Mutations in a nanobody against an Acidobacteriota macroglobulin domain-containing protein

The site on this macroglobulin domain-containing protein, from an unclassified Acidobacteriota bacterium, poses a problem of mixed chemistry. Its strands and loops set hydrophobic side chains beside acidic and basic ones, so a binder has to cover the first kind without leaving a buried charge unpaired.

The target sequence was: MTRRPIAWLAIPALLLTAGAAPGGARDVVEIVLYRQYFPAPATVRFMVAVQPNADNRMLRIEADSTDMFRSSEVSLSGAGEKRLHSFTYTGLPAGSYTLRAQVYSTRDLRGTATSTLTVTGTGVR

The starting design, a nanobody (VHH) of 113 residues, was: QVQLVESGGGLVQPGRSLRLSCAASGYILSLGSTAWYRQAPGKQRELVASIFRKGLLLYADSVKGRFTISRDNGKNTVYLQMNSLKPEDTAVYYCNVLLNDYWGQGTQVTVSS

Computed backbone of the complex, before any changes:
Amino acid sequence: MTRRPIAWLAIPALLLTAGAAPGGARDVVEIVLYRQYFPAPATVRFMVAVQPNADNRMLRIEADSTDMFRSSEVSLSGAGEKRLHSFTYTGLPAGSYTLRAQVYSTRDLRGTATSTLTVTGTGVR
Amino acid sequence: QVQLVESGGGLVQPGRSLRLSCAASGYILSLGSTAWYRQAPGKQRELVASIFRKGLLLYADSVKGRFTISRDNGKNTVYLQMNSLKPEDTAVYYCNVLLNDYWGQGTQVTVSS
Repeated sequence: MTRRPIAWLAIPALLLTAGAAPGGARDVVEIVLYRQYFPAPATVRFMVAVQPNADNRMLRIEADSTDMFRSSEVSLSGAGEKRLHSFTYTGLPAGSYTLRAQVYSTRDLRGTATSTLTVTGTGVR
Repeated sequence: QVQLVESGGGLVQPGRSLRLSCAASGYILSLGSTAWYRQAPGKQRELVASIFRKGLLLYADSVKGRFTISRDNGKNTVYLQMNSLKPEDTAVYYCNVLLNDYWGQGTQVTVSS
């Protein structure tokens, strides 16, 4: 008698929110890039936007290609954590990169964002 | 070249509402992420609200529940709806497209009896 069906929680979101979708990884973290192409060796400035949440403990950032991997970790303090985190990776060689931003709680991955960028070959600029 | 023009500021009594607009030319706002900042006299510019390209919305704690950021892609304009205004909301409000470092001239909001 005390159990409640979960179906009540789903119905309003499916029918009424055509323009304003809740939920999902998009509500946790997003990567901000101004451009997707850089000449090698690249200096890439980007931001990671994090929705503050009491469960947030760590933000992990990766720049990942066939021949290069960079990572950064930032402790998150939940209620007072800043929303915009800036990063600069320098000296990136030519390649196709996946930027990955992951927010972790103590126990779980809470959300992931990815973006792609390309560092082009021998360009001096 | 990117141009951002803020409008909609004014003098209002506490508890009233204003809607700020940030109209862009030379840049399509739906392709980027846009933020509203404010700066009171003698203070550093602080983030108020952001709307991100893929749909994330962020608010400063001081405005959460009172302010709403939105975007109208047809008008290439970002809005800040400011309800339940308080004297501490008094500032020049600026919009900015993140990472391209362009700022508008700002619009003054004054909340006073």

All structures and binding changes described here were computed, and none was observed in an experiment. Numbering is sequential along each chain and follows no antibody scheme. All mutations are in the binder, and target residues are identified as such.

At the start, the binder's CDR2 lay against target E30, V32, A49 and Q51, while CDR3 reached target Y34, F46 and M47. Framework D61 formed a salt bridge with target R83. Each candidate was built on and compared with the baseline, the best design up to that point.

Candidate 1. The first mutation was N100->L, which was predicted to help binding. This CDR3 position rested against target Y34 both before and after. Leucine is close to asparagine in size but replaces the polar amide with hydrocarbon, which probably made a better partner for the aromatic ring. L100 was carried into the baseline.

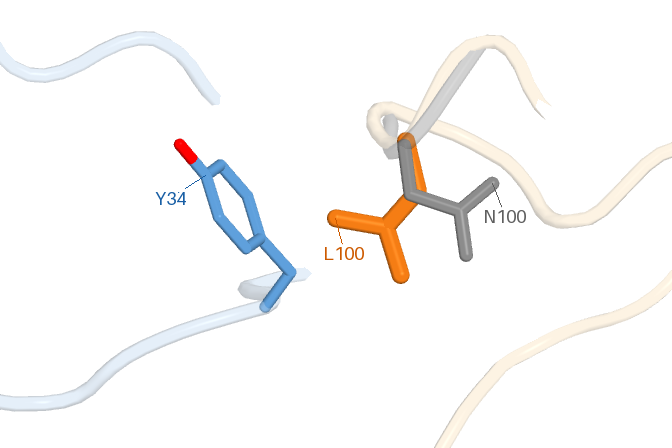
N100->L beside target Y34, with the old side chain in gray, the new one in orange and target residues in blue. In every panel, a dashed line is a polar contact in that particular model; only those that persist from model to model count as bonds in the text.

Candidate 2. Upon S33->M + R53->K + L100->Y, the complex was predicted to form far less readily. In the baseline, S33 of CDR1 met target V32, R53 of CDR2 made a backbone hydrogen bond to target E30, and L100 lay against target Y34. The variant could not be placed reliably. Methionine may have crowded a space suited to serine, but the three effects could not be separated, and none of the mutations was kept.

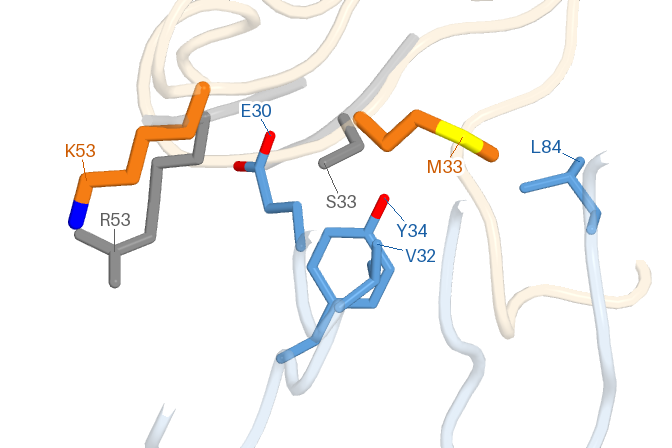
S33->M + R53->K, with target E30, V32, Y34 and L84.

Candidate 3. There was reason to expect that L57->F made binding neither stronger nor weaker. Both residues at this CDR2 position formed a backbone hydrogen bond to target Q51. A main-chain bond can survive a change of side chain, and the ring found no new partner. The baseline kept L57.

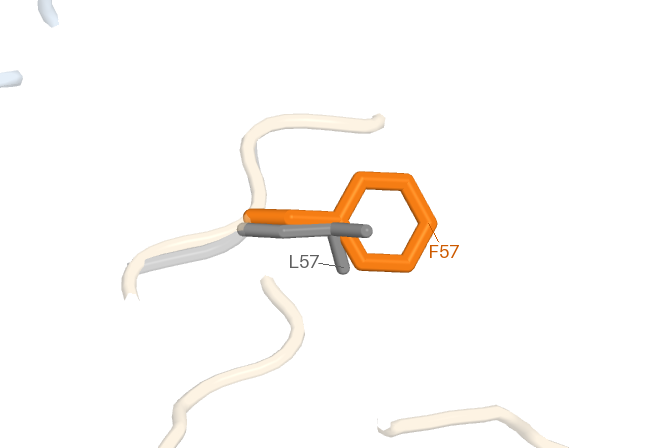
L57->F, with no target residue near enough to be drawn.

Candidate 4. Next came K54->Y, which helped binding in the prediction. The CDR2 lysine had contacted target E30 and hydrogen-bonded to the backbone of target T114. Tyrosine gave up the T114 bond, kept both the contact and the backbone hydrogen bond with E30, and reached target A20, A21 and P22, small nonpolar residues that suit a flat ring. Elsewhere, binder S33 and L98 gained backbone hydrogen bonds to target Y34, and binder L99 exchanged target L33 for R45. The benefit may therefore have come partly from a better seating of the whole interface. Y54 was carried forward.

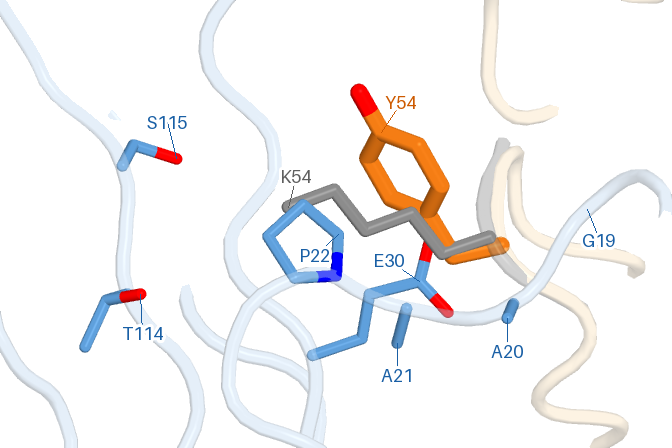
K54->Y, with target A20, A21, P22, E30 and T114.

Candidate 5. With L31->I, the modelled complex formed about as readily as before. Either isomer at this CDR1 position only grazed target Y34, so moving the branch point had little to disturb. L31 stayed.

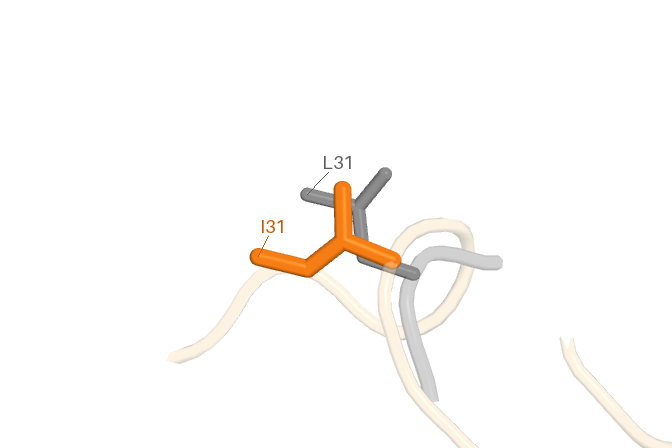
L31->I, with no target residue within drawing range.

Candidate 6. V97->I could be expected to leave binding strength about where it was. The CDR3 valine sat at the fringe of target Y34, and the extra carbon of isoleucine did not turn this into a substantial contact. The baseline retained V97.

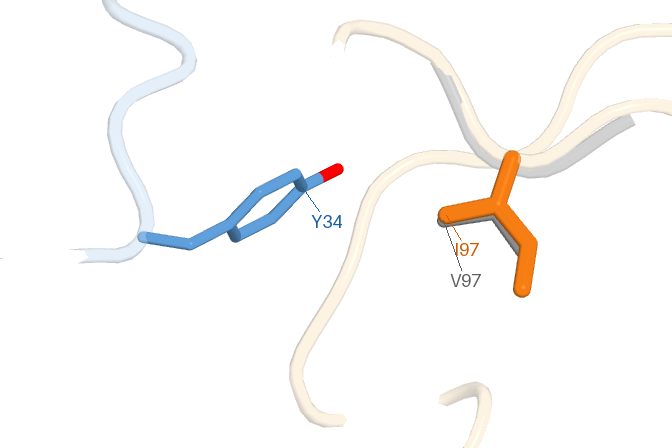
V97->I near target Y34.

Candidate 7. The combination G55->Y + L99->E + L100->W was predicted to hurt binding severely. L99 in CDR3 had covered target V32, Y34, R45, F46 and M47, whereas glutamate kept only V32 and Y34. W100 still met target Y34, and Y55 in CDR2 merely brushed target E30, as glycine had. Binder S33 lost its contact with target V32, and both S33 and L98 lost their backbone bonds to target Y34. A carboxylate on a largely hydrophobic patch was the likeliest cause, although it was never tested alone. The baseline was unchanged.

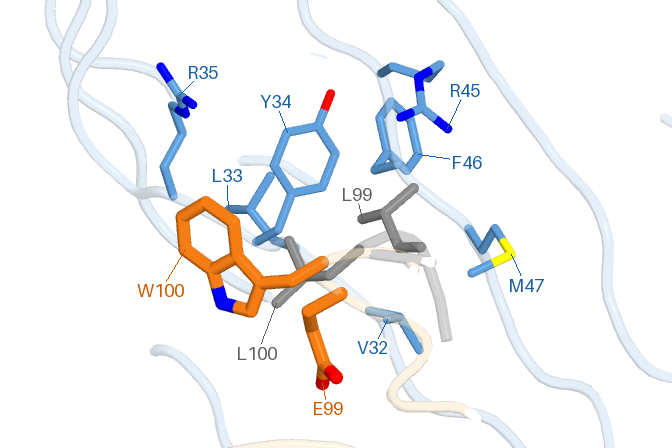
L99->E + L100->W, with target V32, Y34, R45, F46 and M47.

Candidate 8. Upon Y27->H, the complex was computed to form about as readily. The CDR1 tyrosine had only skimmed target Y34, and histidine made no lasting contact with the target. Binder Y54 also lost touch with target P22, which suggested that this contact mattered little. Y27 was retained.

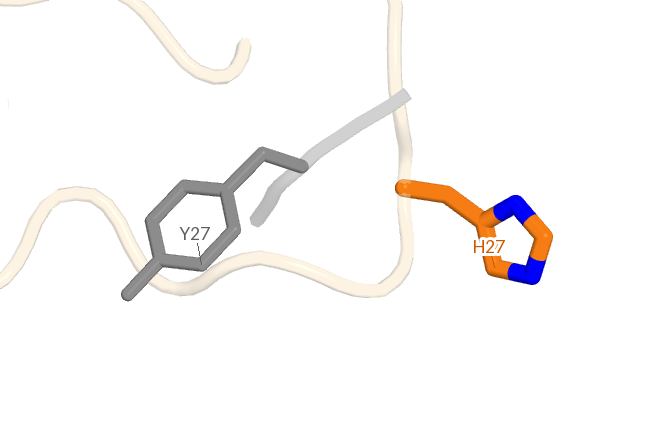
Y27->H, with the old binder laid onto the new pose and no target residue close enough to draw.

Candidate 9. There was reason to expect that L56->V made binding much weaker. L56 in CDR2 had nestled among target D27, V29, E30 and A49, with a backbone hydrogen bond to E30. With valine, no dependable binding arrangement emerged. Valine is also hydrophobic, but it is shorter and branches next to the backbone, so leucine's reach and shape probably mattered. L56 stayed.

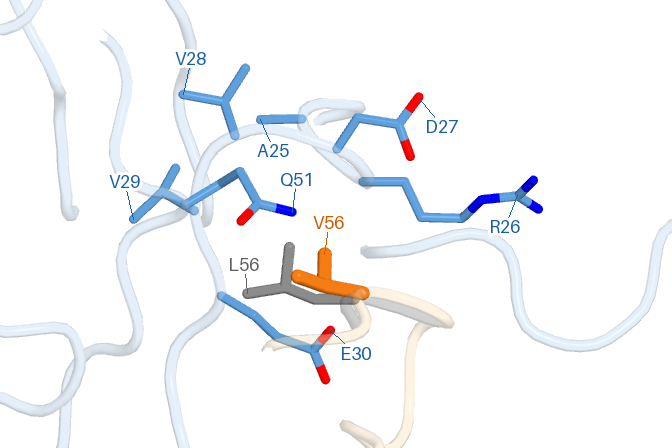
L56->V laid onto the baseline pose, with target D27, V28, V29, E30 and Q51.

Candidate 10. The next mutation, L31->R, did great harm to predicted binding. L31 had made only a glancing contact with target Y34, yet the arginine variant had no well-defined position on the target. The contacts did not explain this. Since isoleucine had been tolerated, a hydrophobic residue here may have supported the conformation of CDR1. The baseline kept leucine.

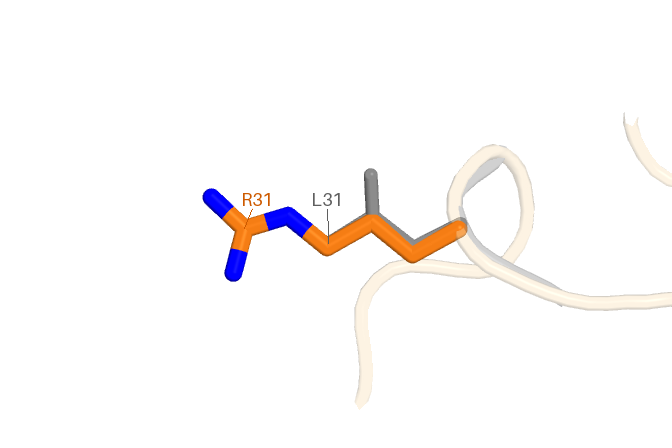
L31->R laid onto the baseline pose, with no target residue near enough to appear.

Candidate 11. With F52->T + Y54->K + L100->P, the modelled complex formed far less readily. F52 in CDR2 had spanned target E30, V32, A49 and L84, while Y54 and L100 held the contacts described above. The variant's placement was uncertain. Threonine offers much less nonpolar surface, lysine reversed an earlier gain, and proline restricts the backbone, so any of them could have contributed. All were dropped.

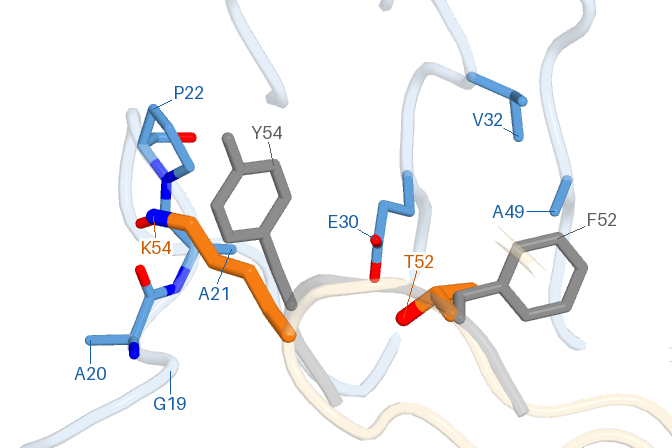
F52->T + Y54->K laid onto the baseline pose, with target A20, A21, P22, E30, V32 and A49.

Candidate 12. L58->H could be expected to weaken binding greatly. The CDR2 leucine had lain against target Q51 and R83, and the histidine variant could not be positioned with confidence. Both target residues are polar at their tips but have hydrocarbon stems, which a leucine may cover better than a rigid, polar imidazole. L58 remained.

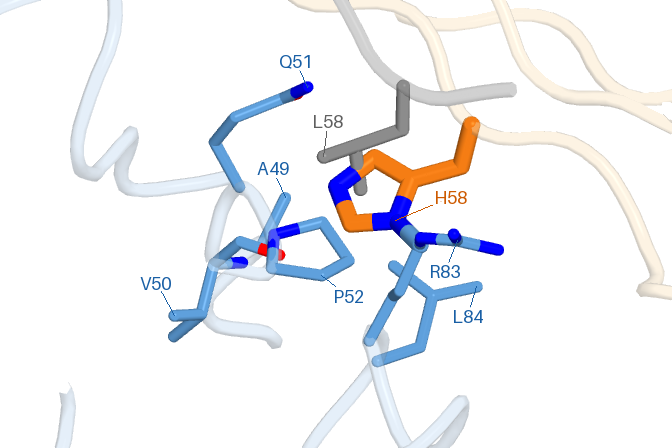
L58->H, with target A49, V50, Q51, R83 and L84.

Candidate 13. Then came Y27->S + S33->D + G55->L, predicted to hurt binding badly. Y27 and G55 had been peripheral, whereas S33 touched target V32 and made a backbone bond to target Y34. No reliable complex was obtained. Aspartate could have put a charge against that valine, and replacing glycine could have strained the CDR2 turn, but neither was isolated. The baseline stood.

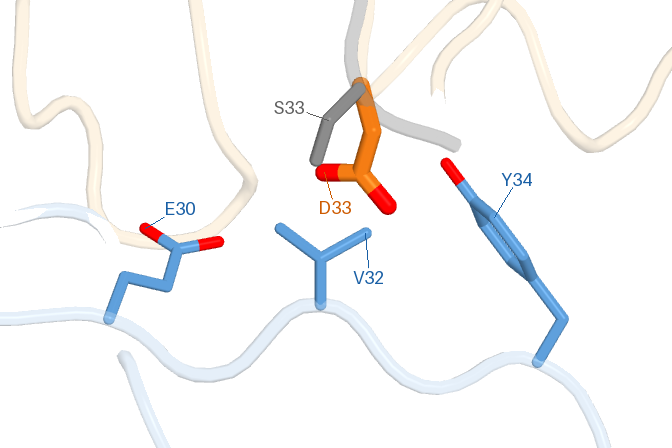
S33->D laid onto the baseline pose, with target E30, V32 and Y34.

Candidate 14. Upon Y54->W + L58->V + Y59->R, the complex was predicted to form much less readily. Before the change, Y54 met target E30 and A20 to P22, L58 met target Q51 and R83, and Y59 in CDR2 made a backbone bond to R83. Afterwards, the binder's placement was unresolved. A shorter residue at 58 or a positive charge near target R83 could plausibly account for this, as could the bulkier ring at 54. None was adopted.

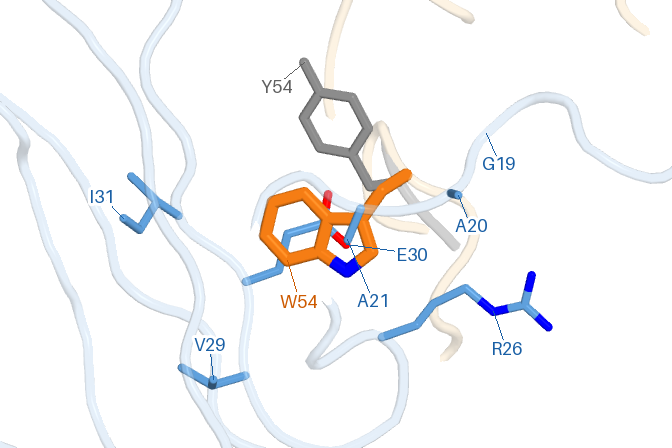
Y54->W laid onto the baseline pose, with target A20, A21, R26, V29 and E30.

Candidate 15. There was reason to expect that F52->L + Y54->R + L57->I made binding far weaker. These mutations altered two side chains that lay against target E30, plus the residue whose backbone bonded to target Q51. The variant yielded no trustworthy structure for the complex. Arginine might have seemed a natural partner for E30, but this combination showed no benefit, and the cause could not be assigned. The baseline was kept.

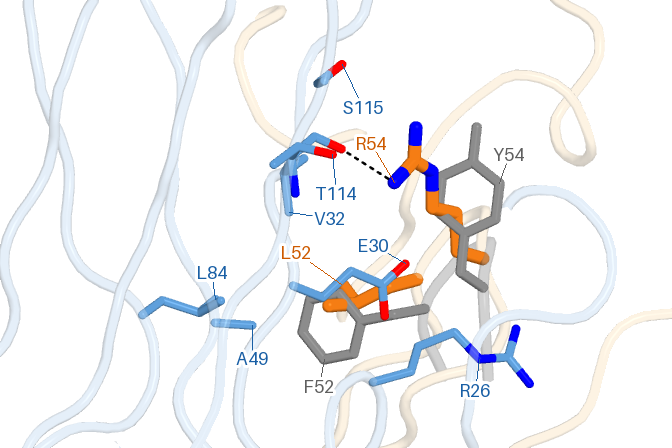
F52->L + Y54->R, with target R26, E30, V32, A49, L84 and T114.

Candidate 16. The combination T34->I + F52->M + Y59->F was predicted to help binding. Position 34 in CDR1 had no persistent target contact with either residue. M52 kept target E30 and A49 but gave up V32 and L84, and F59 preserved the backbone bond to target R83. In CDR3, L98 gained a contact with target M47 and L99 a backbone bond to target R45. Flexible methionine or strand-favoring isoleucine may have let the binder settle better, but no single mutation could be credited. All three entered the baseline.

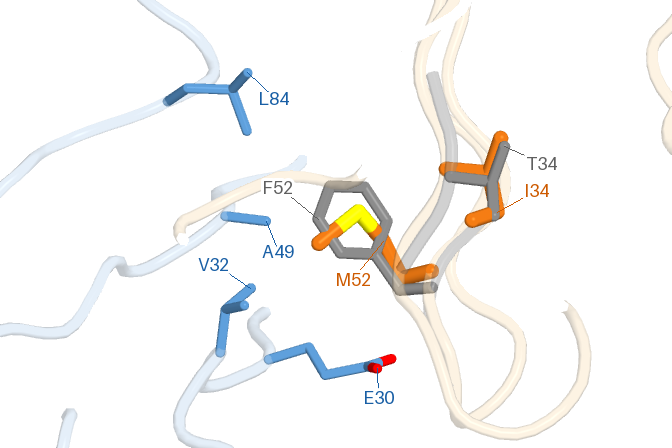
T34->I + F52->M, with target E30, V32, A49 and L84.

Candidate 17. With Y54->G + L56->Q + L58->N, the computed complex formed far less readily. Y54 had lain against target E30, L56 against target D27, V29, E30 and A49, and L58 against target A49, Q51 and R83. The variant found no convincing position. Removing a ring and turning two leucines into amides probably stripped too much nonpolar surface from CDR2. The mutations were discarded.

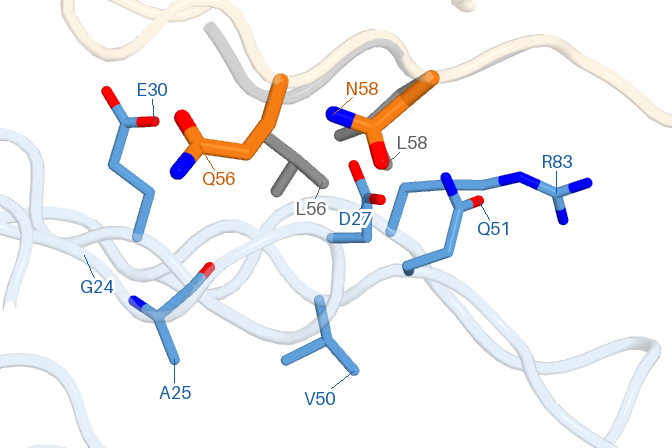
L56->Q + L58->N laid onto the baseline pose, with target D27, E30, V50, Q51 and R83.

Candidate 18. L56->N could be expected to make binding much weaker. Leucine's fit among target D27, V29, E30 and A49 gave way to an uncertain arrangement. Asparagine has a similar outline but is polar, while valine had been nonpolar but differently shaped. Together, they suggested that this position needed both leucine's shape and its hydrophobicity. L56 was retained.

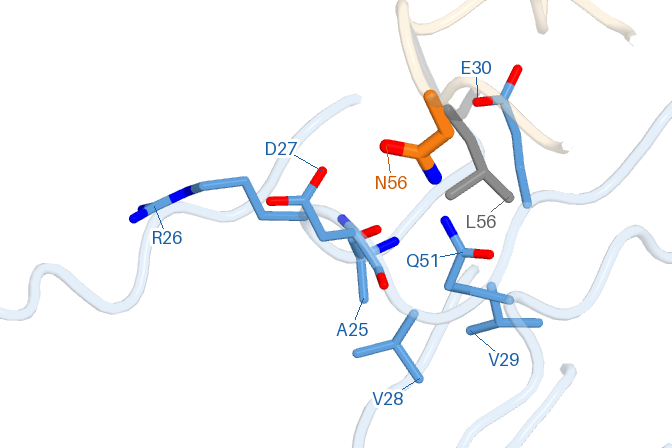
L56->N laid onto the baseline pose, with target D27, V28, V29, E30 and Q51.

Candidate 19. The mutation Y27->F did not appreciably change predicted binding. Both rings made only marginal contact with target Y34, so the hydroxyl apparently added little. The baseline kept Y27.

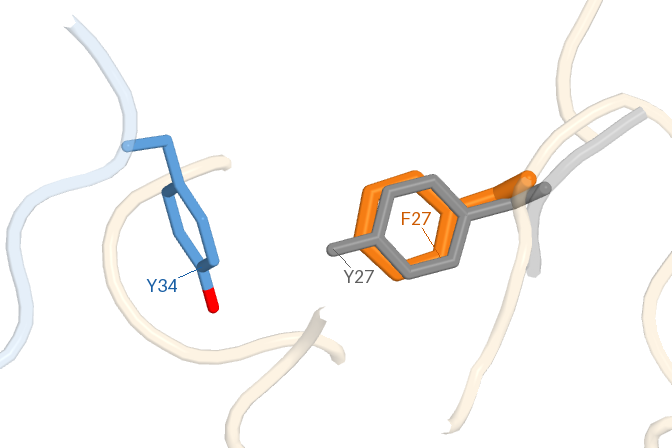
Y27->F near target Y34.

The best design overall was candidate 16, which carried T34->I + F52->M + K54->Y + Y59->F + N100->L relative to the start. Its interface was modelled with confidence, and its predicted binding was far better than that of the starting design.

Its sequence was: QVQLVESGGGLVQPGRSLRLSCAASGYILSLGSIAWYRQAPGKQRELVASIMRYGLLLFADSVKGRFTISRDNGKNTVYLQMNSLKPEDTAVYYCNVLLLDYWGQGTQVTVSS

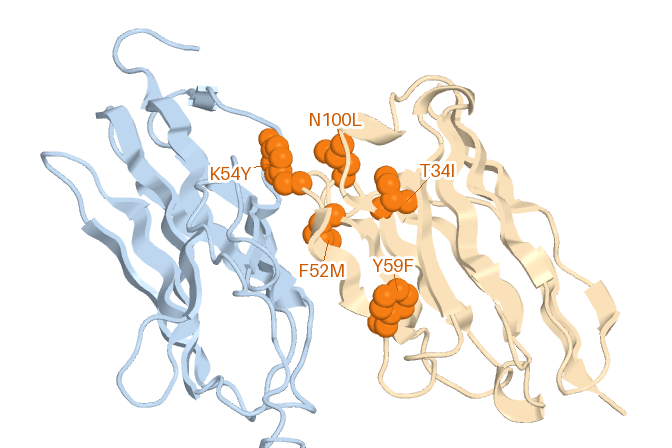
The whole final complex, with the target in pale blue, the binder in pale orange and the side chains that differ from the start as orange spheres.

For this target, the predictions favored nonpolar side chains laid over a set of backbone hydrogen bonds. In CDR2, those bonds ran from binder positions 53, 54 and 56 to target E30, from 57 to target Q51 and from 59 to target R83, which also paired with framework D61. Leucine was the clear preference at 56 and was favored over histidine at 58. Tyrosine outperformed lysine at 54 despite the neighboring target glutamate, although its contacts with target A20 to P22 did not persist in the final design. Position 52 accommodated phenylalanine or methionine.

In CDR3, the favored arrangement was three leucines: L98 against target M47 and L84, L99 across target V32, Y34, R45, F46 and M47, and L100 against target Y34. The small S33 of CDR1 sat beside target V32 and Y34. Conservative changes at binder positions 27, 31, 57 and 97 made little difference.

Single mutations argued against valine or asparagine at 56, histidine at 58 and arginine at 31, even though position 31 scarcely met the target. Acidic residues at 33 or 99, a bulky residue at 33, and replacements for G55 appeared only in unfavorable combinations, so the case against them was less certain.